Scientist: What is the target, and what are we starting from?

Colleague: The target is a sensor histidine kinase from Clostridioides difficile, and the sequence here may be only one domain of it. The binder is an antibody Fv, a VH paired with a VL. Every structure and ranking we discuss is a model's prediction, and none has been tested at the bench.

Target sequence: IIRNNCYLLKDNVTMEEVNDCVKSIESNVDRASNIITNLLNFARISDDNLEHINIKNFIENIVKLQYKMLQLKNVEIKIDSEHNLICYINGESLKHVFINLISNSIDAIHQDGKIIIYCYEKNHCLFIDFKDNGEGIKEDVLKDIFNPFYTTKPIGEGTGLGLYITYNEIKKNNGDISVESKLGVGTCFHIKIPLNKEVTI

Scientist: And this is the starting binder, numbered straight along each chain rather than by an antibody scheme.

Starting design: VH: QVQLVESGGGVVQPGRSLRLSCAASGFTFSDYPMHWVRQTPDRGLEWVAIIAAAGGKGFYADSVKGRFTISRDNYKNTLYLQMNSLRAEDTAVYFCARPGDGEFPFPTFAYWGQGTLVTVSS VL: DIQMTQSPSTLSASVGDRVTITCRASQSIDNNLAWYQQKPGKAPKLLIYKASNLHTGVPSRFSGSGSGTEFTLTISGLQPDDFVTYYCLQDYDEATFGQGTKVEIK

Computed backbone of the complex, before any changes:
Amino acid sequence: IIRNNCYLLKDNVTMEEVNDCVKSIESNVDRASNIITNLLNFARISDDNLEHINIKNFIENIVKLQYKMLQLKNVEIKIDSEHNLICYINGESLKHVFINLISNSIDAIHQDGKIIIYCYEKNHCLFIDFKDNGEGIKEDVLKDIFNPFYTTKPIGEGTGLGLYITYNEIKKNNGDISVESKLGVGTCFHIKIPLNKEVTI
Amino acid sequence: QVQLVESGGGVVQPGRSLRLSCAASGFTFSDYPMHWVRQTPDRGLEWVAIIAAAGGKGFYADSVKGRFTISRDNYKNTLYLQMNSLRAEDTAVYFCARPGDGEFPFPTFAYWGQGTLVTVSS
Amino acid sequence: DIQMTQSPSTLSASVGDRVTITCRASQSIDNNLAWYQQKPGKAPKLLIYKASNLHTGVPSRFSGSGSGTEFTLTISGLQPDDFVTYYCLQDYDEATFGQGTKVEIK
Repeated sequence: IIRNNCYLLKDNVTMEEVNDCVKSIESNVDRASNIITNLLNFARISDDNLEHINIKNFIENIVKLQYKMLQLKNVEIKIDSEHNLICYINGESLKHVFINLISNSIDAIHQDGKIIIYCYEKNHCLFIDFKDNGEGIKEDVLKDIFNPFYTTKPIGEGTGLGLYITYNEIKKNNGDISVESKLGVGTCFHIKIPLNKEVTI
Repeated sequence: QVQLVESGGGVVQPGRSLRLSCAASGFTFSDYPMHWVRQTPDRGLEWVAIIAAAGGKGFYADSVKGRFTISRDNYKNTLYLQMNSLRAEDTAVYFCARPGDGEFPFPTFAYWGQGTLVTVSS
Repeated sequence: DIQMTQSPSTLSASVGDRVTITCRASQSIDNNLAWYQQKPGKAPKLLIYKASNLHTGVPSRFSGSGSGTEFTLTISGLQPDDFVTYYCLQDYDEATFGQGTKVEIK
């Protein structure tokens, strides 16, 4: 887009056309700057700081941070976790994962929807099923949703980095993430994170 | 028990509009996506549209895209299909349908209404 | 669109017979296939989902098998109420139905 607007400015153009091209260039520079900033912040996000986390309380605190947007769209979140599920994991990584997933679900729900977060421990792994009843994702697109800069949102409304960051945060913690989705039905992310043993060294 | 009752069918001329309704009861309507499916003797069963549990943008079969609009009112427990620019080929029995319970995202079309007949003829 | 082709279109049988209905997909749909029964003047009724799972309340004489592109509905010991029309459905992508198979009494 920027190169095309620069090309147009090399011709005989009106002042209105110049102003339109400048606005387009500025918007795309701002978008590129935001993408770069998000990448740089991602590269610095994982201080490998492991901590003991009560999973239910941890998610509840993150939900409080999103409360205004959830209320504006009348989105209900239900957290179904084992009582006193305490995990030794990277809290900052998990925080970014939940913020990004909640934000994506709010966008997919539009209004008056539900998010269900089911957490449990099995075989020394934390399992998280993150389900929304939003508009869903088409089957032929599912393989691309974790790619950097991939977005179905209008130009300027999304960076396409949220799910890429989520994927990398999970992988940095030796976990796995997968997705099931259907148009009009909703989306479910399946997350598996191996639990760390307490470190004496 | 799950009940779905369609209404609003009738005889209309080509190019005209018709709005179908589906009244839902016996379940929490706002928890489920909803579908419209139609049936003719010569083309059989054809999926028409889906809307998410919360509402919002509908998704449509190519044959009705741009002409039909699915919507819902979760306070009235009612599903709608607005059918514009009707054609003879839209003549069918129209059903509303709900998915089943269980592991996400299946099963599809577990509960159906009785259907309402739409006839598009000169 | 994924096309679903049923065979046969019509099947004649007697009470007590074992019959099979075949459904073929134009591409692999894994196990994303359902079978429906429809009585005249009524809405379709779900029998089988995910190729082989019996829906709640469906008699055990109904069974489904297959994966990929070829699927079979088997009815063991036909009953009088079974002489109706059967449809397959894929829900791997946008849902599409087969053209139907009518089971008639001989």

Scientist: Where does it sit on the target?

Colleague: On a mixed surface. Strand residues Glu180 to Lys182 and Val185 to Cys188 flank a turn at Leu183 and Gly184. Around them lie the loop at Asn133 to Glu135, Asp112 and Lys114, Lys131, and Glu139 on a helix. So the target offers a greasy strip, some bare backbone, and both lysines and acids. In the starting model, VH covers most of this, while VL reaches Lys182 and Glu139.

Scientist: Take a variant with two VH mutations, P33V in CDR-H1 and G56F in CDR-H2. Pro33 rests against the target's Val185, and Gly56 only brushes His110. What happens?

Colleague: It ranks far lower, so the starting design remains the working design. The model can no longer place the complex with confidence, which leaves no new contacts to read. Valine is greasy like proline, so lost greasiness alone is a poor explanation. The contacts don't say which mutation does the harm.

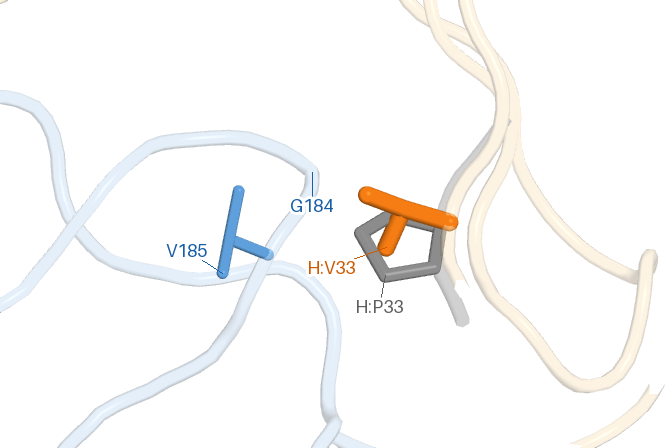
P33V in VH, with the old side chain in gray, the new one in orange and the target's Gly184 and Val185 in blue. These views use one predicted model apiece and draw its polar contacts as dashes; the discussion ignores those that don't recur across predictions.

Scientist: Now P33F again swaps that proline, together with A52Y in CDR-H2. Ala52 of VH sits against the target's Gly184. Does an aromatic ring at each position help?

Colleague: No, the variant falls far below the working design, which stays unchanged. Here too the modelled complex loses any dependable arrangement. Both new side chains are much bulkier than the old ones, and crowding is a plausible reason, though the pair can't be split.

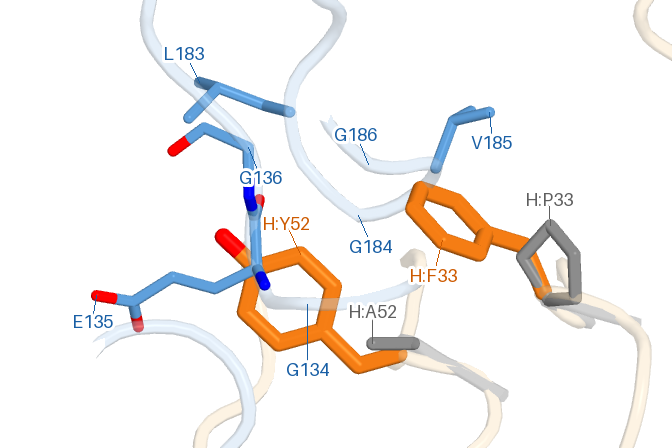
P33F and A52Y in VH, laid onto the earlier design's pose, near the target's Gly134, Glu135, Leu183, Gly184 and Val185.

Scientist: What about A52Q with S30D, both in VH? Ser30 is in CDR-H1, just grazing the target's Asn133.

Colleague: This one ranks higher and becomes the working design. Gln52 keeps the contact with Gly184 and adds one with Glu135. Asp30 makes only a marginal approach to Lys114. The longer, polar glutamine probably suits this loop, but the two mutations arrive together, so Asp30 may contribute as well.

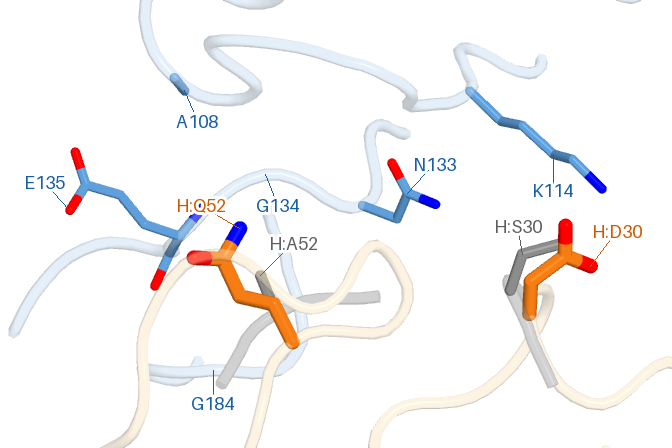
A52Q and S30D in VH, near the target's Lys114, Asn133, Gly134, Glu135 and Gly184.

Scientist: Next, D31S in CDR-H1 and F104I in CDR-H3. Asp31 of VH forms a salt bridge with the target's Lys114, and Phe104 lies against Glu180, Ser181, Val185, Gly186 and Cys188.

Colleague: The variant drops far down the ranking, and we keep the working design. Its predicted pose is too uncertain to interpret. Serine has no charge to offer Lys114, and isoleucine is smaller than phenylalanine and has no ring, so it may not cover the strand as well. Either loss could matter, and this variant doesn't separate them.

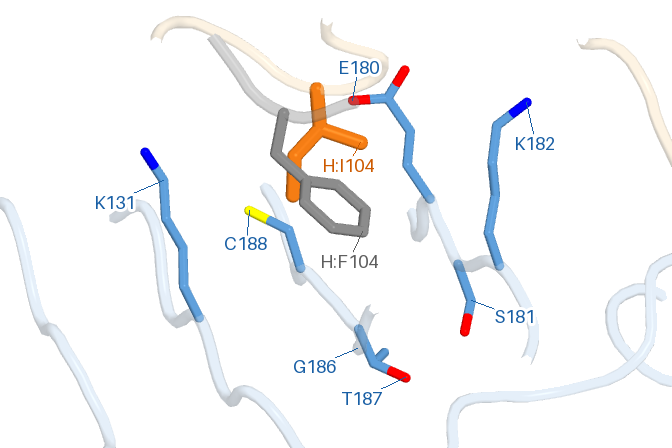
F104I in VH, laid onto the earlier design's pose, near the target's Lys131, Glu180, Ser181, Gly186 and Cys188.

Scientist: Consider two positions with no steady contact to the target: E103P in CDR-H3 of VH and H55Q in CDR-L2 of VL.

Colleague: The modelled interface improves, and both mutations are carried forward. Neither Pro103 nor Gln55 gains a steady contact, so the contacts don't explain the rise. An effect on the binder's own loops is possible, but nothing here shows it.

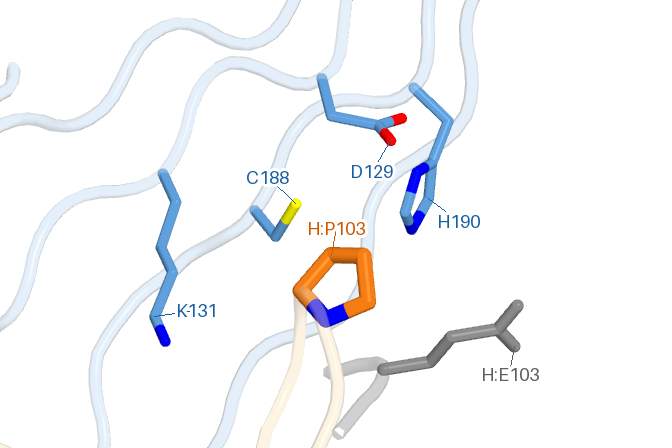
E103P in VH, with the target's Asp129, Lys131, Cys188 and His190 drawn.

Scientist: Then I50L in CDR-H2, a swap between two greasy side chains of the same size, with P105T in CDR-H3. Ile50 of VH packs against the target's Gly184, while Pro105 has no steady contact in the working design.

Colleague: It ranks far lower, and the working design stands. The model gives no trustworthy placement for either new residue. Leucine matches isoleucine in size and greasiness but branches differently, so shape could matter at Gly184. P105T might equally be responsible.

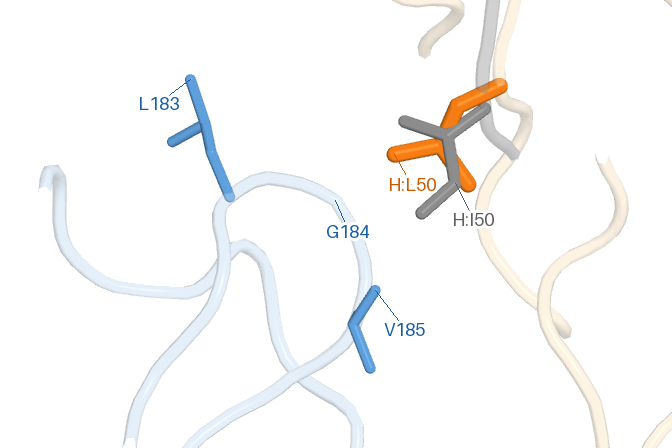
I50L in VH, near the target's Leu183, Gly184 and Val185.

Scientist: F104M returns to that CDR-H3 phenylalanine, and G102I changes a nearby glycine that has no steady contact with the target. Methionine is long, flexible and greasy. Can it stand in for the ring?

Colleague: Not in this combination: the variant ranks far lower and is set aside. Confidence in the pose collapses, so the replacement contacts can't be read. Methionine keeps the greasiness but not the flat, rigid ring, which may be what counts against this strand. Still, isoleucine at position 102 is also much bulkier than glycine and could be at fault.

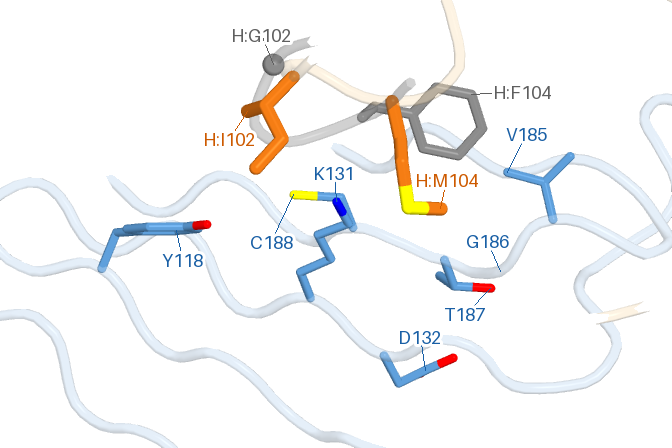
F104M and G102I in VH, near the target's Lys131, Val185, Gly186, Thr187 and Cys188.

Scientist: Now two tyrosines in VH: A54Y in CDR-H2, where Ala54 touches the target's Asp112, and P105Y in CDR-H3.

Colleague: The modelled interface deteriorates sharply, and the working design is kept. Yet the contact list grows. Tyr54 touches Asp112, Gly113, Lys114 and Asn133 and hydrogen-bonds to Lys114, Tyr105 reaches Lys131 and Val185, and the neighbouring Ala53 picks up Asn133. The contacts therefore don't explain the fall. The lesson is that more contacts don't guarantee a better predicted interface.

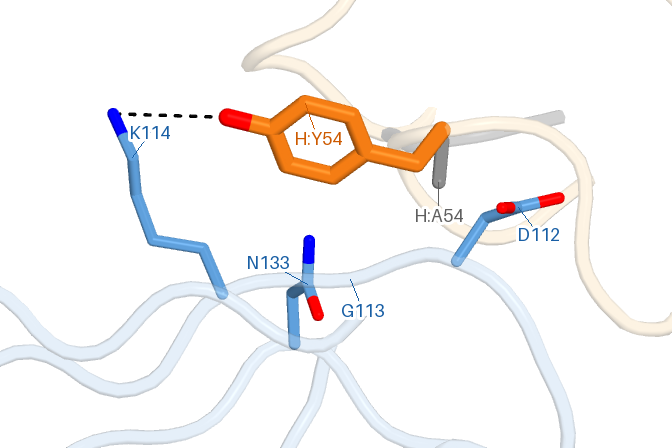
A54Y in VH, near the target's Asp112, Gly113, Lys114 and Asn133.

Scientist: Staying in CDR-H3, take F106P and T108S. Phe106 of VH has no steady contact, and Thr108 comes only marginally near the target's Lys182.

Colleague: That variant ranks higher and becomes the working design. Ser108 now hydrogen-bonds to Lys182, while Pro106 still has no steady contact. Serine is smaller than threonine but keeps the hydroxyl, which may let it sit better beside the lysine. F106P may share the credit.

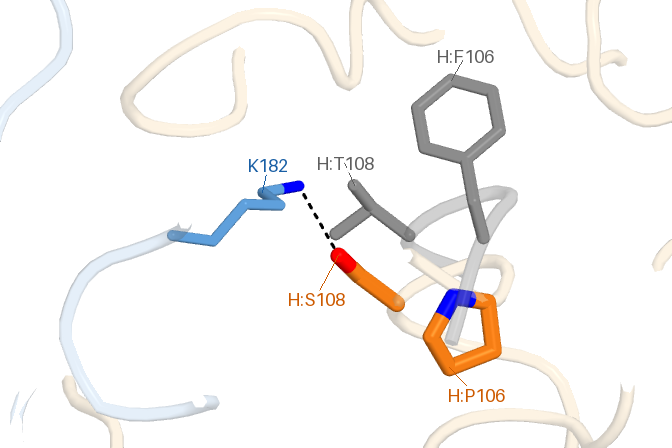
T108S and F106P in VH, near the target's Lys182.

Scientist: P33Q puts a polar side chain at the CDR-H1 proline, and P105M a greasy one in CDR-H3. In the working design, Pro33 packs on the target's Val185 and Pro105 now on Glu180 and Lys182.

Colleague: The variant ranks far lower, so nothing changes in the working design. The model moves the binder to a different place on the target. There, Gln33 touches Gln66 and its side chain hydrogen-bonds to that residue's backbone, while Met105 packs against Tyr67. Polar glutamine is a poor match for greasy Val185, which may help loosen the original pose, but P105M changes at the same time.

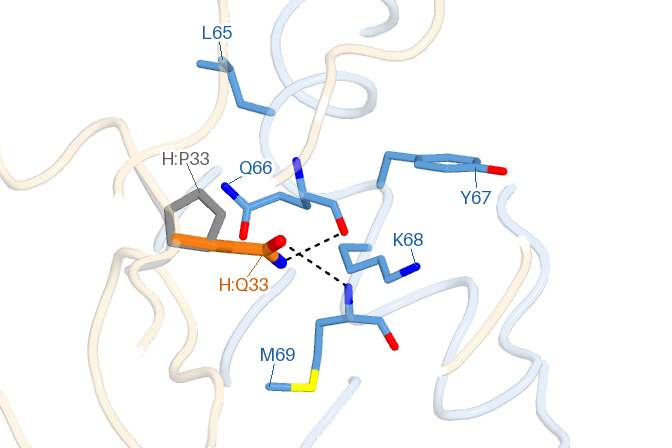
P33Q in VH, with the old binder laid onto the new pose, near the target's Leu65, Gln66, Tyr67, Lys68 and Met69.

Scientist: In CDR-H2, Q52Y comes with F59H. Gln52 of VH now lies along the target's Gly134, Glu135 and Gly184, and Phe59 covers Glu135, Leu183 and Gly184.

Colleague: It ranks far lower, and both original residues stay. No reliable pose comes out of the model. Histidine is smaller and more polar than phenylalanine, so it may cover Leu183 less well. Tyrosine at position 52 is again in a variant that fails to hold its pose, though again with a partner mutation.

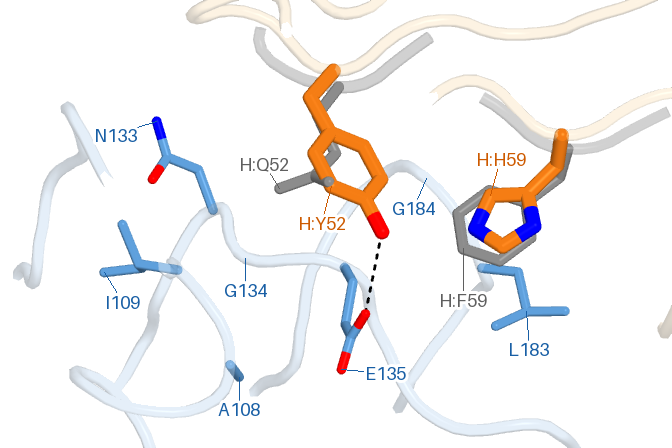
Q52Y and F59H in VH, near the target's Asn133, Gly134, Glu135, Leu183 and Gly184.

Scientist: Turn to CDR-L3 of VL, with D91V and D93I. Asp91 makes a salt bridge and a backbone hydrogen bond to the target's Lys182, while Asp93 only skirts Glu139 and Lys182.

Colleague: The variant ranks lower, though without the collapse seen elsewhere, and it isn't adopted. Val91 keeps the backbone hydrogen bond but can't form the salt bridge. Ile93 gains packing on Glu139. Over in VH, Pro105 loses Glu180 and Ser108 loses its hydrogen bond to Lys182. Removing negative charge beside a lysine is the likeliest cause.

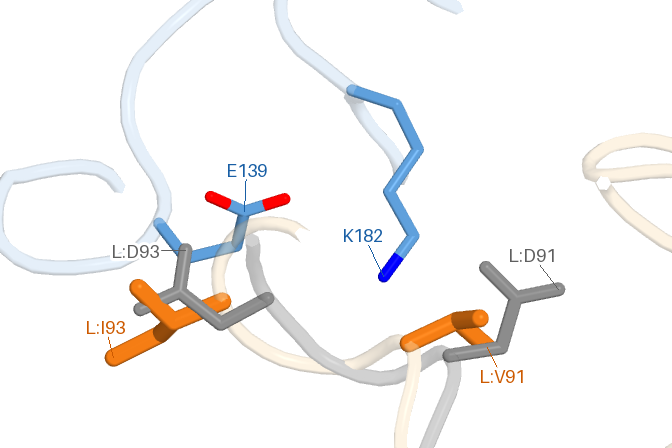
D91V and D93I in VL, near the target's Glu139 and Lys182.

Scientist: F104H keeps an aromatic ring at the CDR-H3 phenylalanine, and S108M replaces the serine that hydrogen-bonds to Lys182. Is a ring enough?

Colleague: The variant ranks far lower, and the working design holds its place. The predicted complex loses its definition. Histidine's ring is smaller and more polar, probably a weaker match for the surface from Lys131 to Cys188 that Phe104 covers. Methionine also lacks the hydroxyl of Ser108, so the blame can't be assigned.

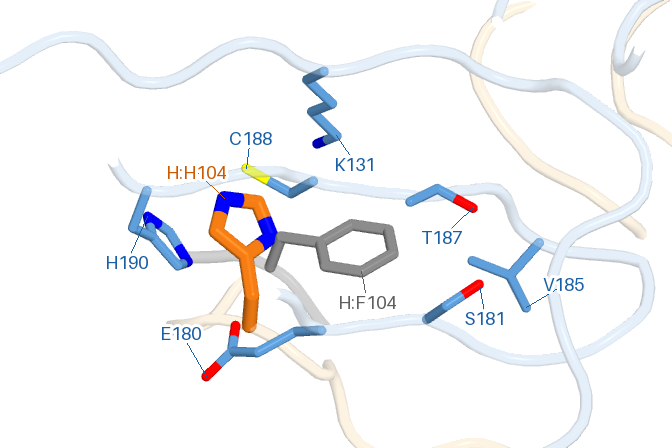
F104H in VH, near the target's Lys131, Glu180, Ser181, Val185 and Cys188.

Scientist: And D31Y with Q52R, both in VH? One removes the negative charge facing the target's Lys114; the other adds a long, positive side chain near Glu135.

Colleague: The ranking is essentially level, so the working design is retained. Tyr31 loses the salt bridge and hardly meets Lys114. Arg52 keeps Gly134, Glu135 and Gly184, adds Ile109, and its side chain hydrogen-bonds to the backbone of Ile109, Asp112 and Asn133. The arginine's new contacts may offset the lost salt bridge, but neither mutation is modelled alone.

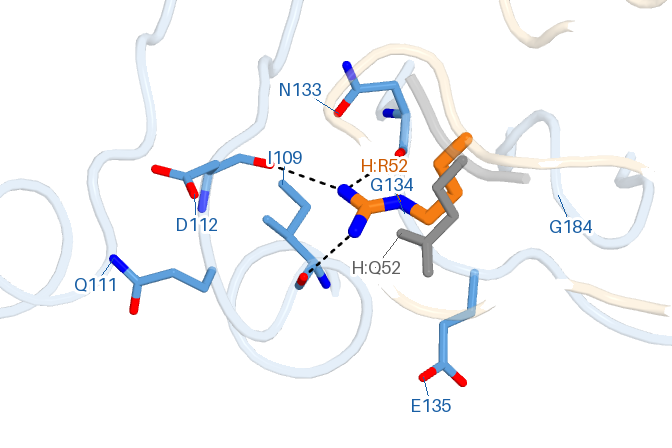
Q52R in VH, near the target's Ile109, Asp112, Asn133, Gly134, Glu135 and Gly184.

Scientist: Which design comes out on top overall?

Colleague: The one formed by F106P and T108S, on top of S30D, A52Q and E103P in VH and H55Q in VL. It ranks far higher than the starting design, with moderate confidence in its predicted interface.

Final design: VH: QVQLVESGGGVVQPGRSLRLSCAASGFTFDDYPMHWVRQTPDRGLEWVAIIQAAGGKGFYADSVKGRFTISRDNYKNTLYLQMNSLRAEDTAVYFCARPGDGPFPPPSFAYWGQGTLVTVSS VL: DIQMTQSPSTLSASVGDRVTITCRASQSIDNNLAWYQQKPGKAPKLLIYKASNLQTGVPSRFSGSGSGTEFTLTISGLQPDDFVTYYCLQDYDEATFGQGTKVEIK

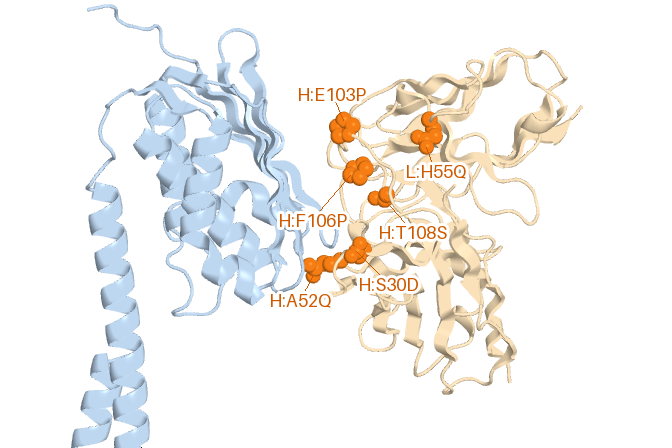
The whole final complex, with the target in pale blue, the binder in pale orange and the side chains that differ from the start as orange spheres.

Scientist: So what does this target want from a binder?

Colleague: The predictions favor a large, greasy aromatic at VH 104 against the strand from Glu180 to Cys188. Isoleucine, methionine and histidine there all come with steep falls, each alongside another mutation. They also favor keeping Pro33 by Val185, Ile50 by Gly184 and Phe59 over Leu183.

At VH 52, a long polar side chain looks suitable: glutamine appears in a gain and arginine in a tie, while tyrosine appears in two steep falls. Small Ala54 and the proline at 105 also look worth keeping, since bulkier side chains there coincide with losses even when contacts increase.

Near Lys182, the predictions favor Asp91 of VL for its charge and Ser108 of VH for its hydroxyl. Asp31 of VH suits Lys114, though the tie with D31Y suggests its loss can be offset. Lys57 of VH pairs with Glu135 in the final model, but no variant tests it. Because every variant carries two mutations, these are leads for single-mutation comparisons, not settled rules.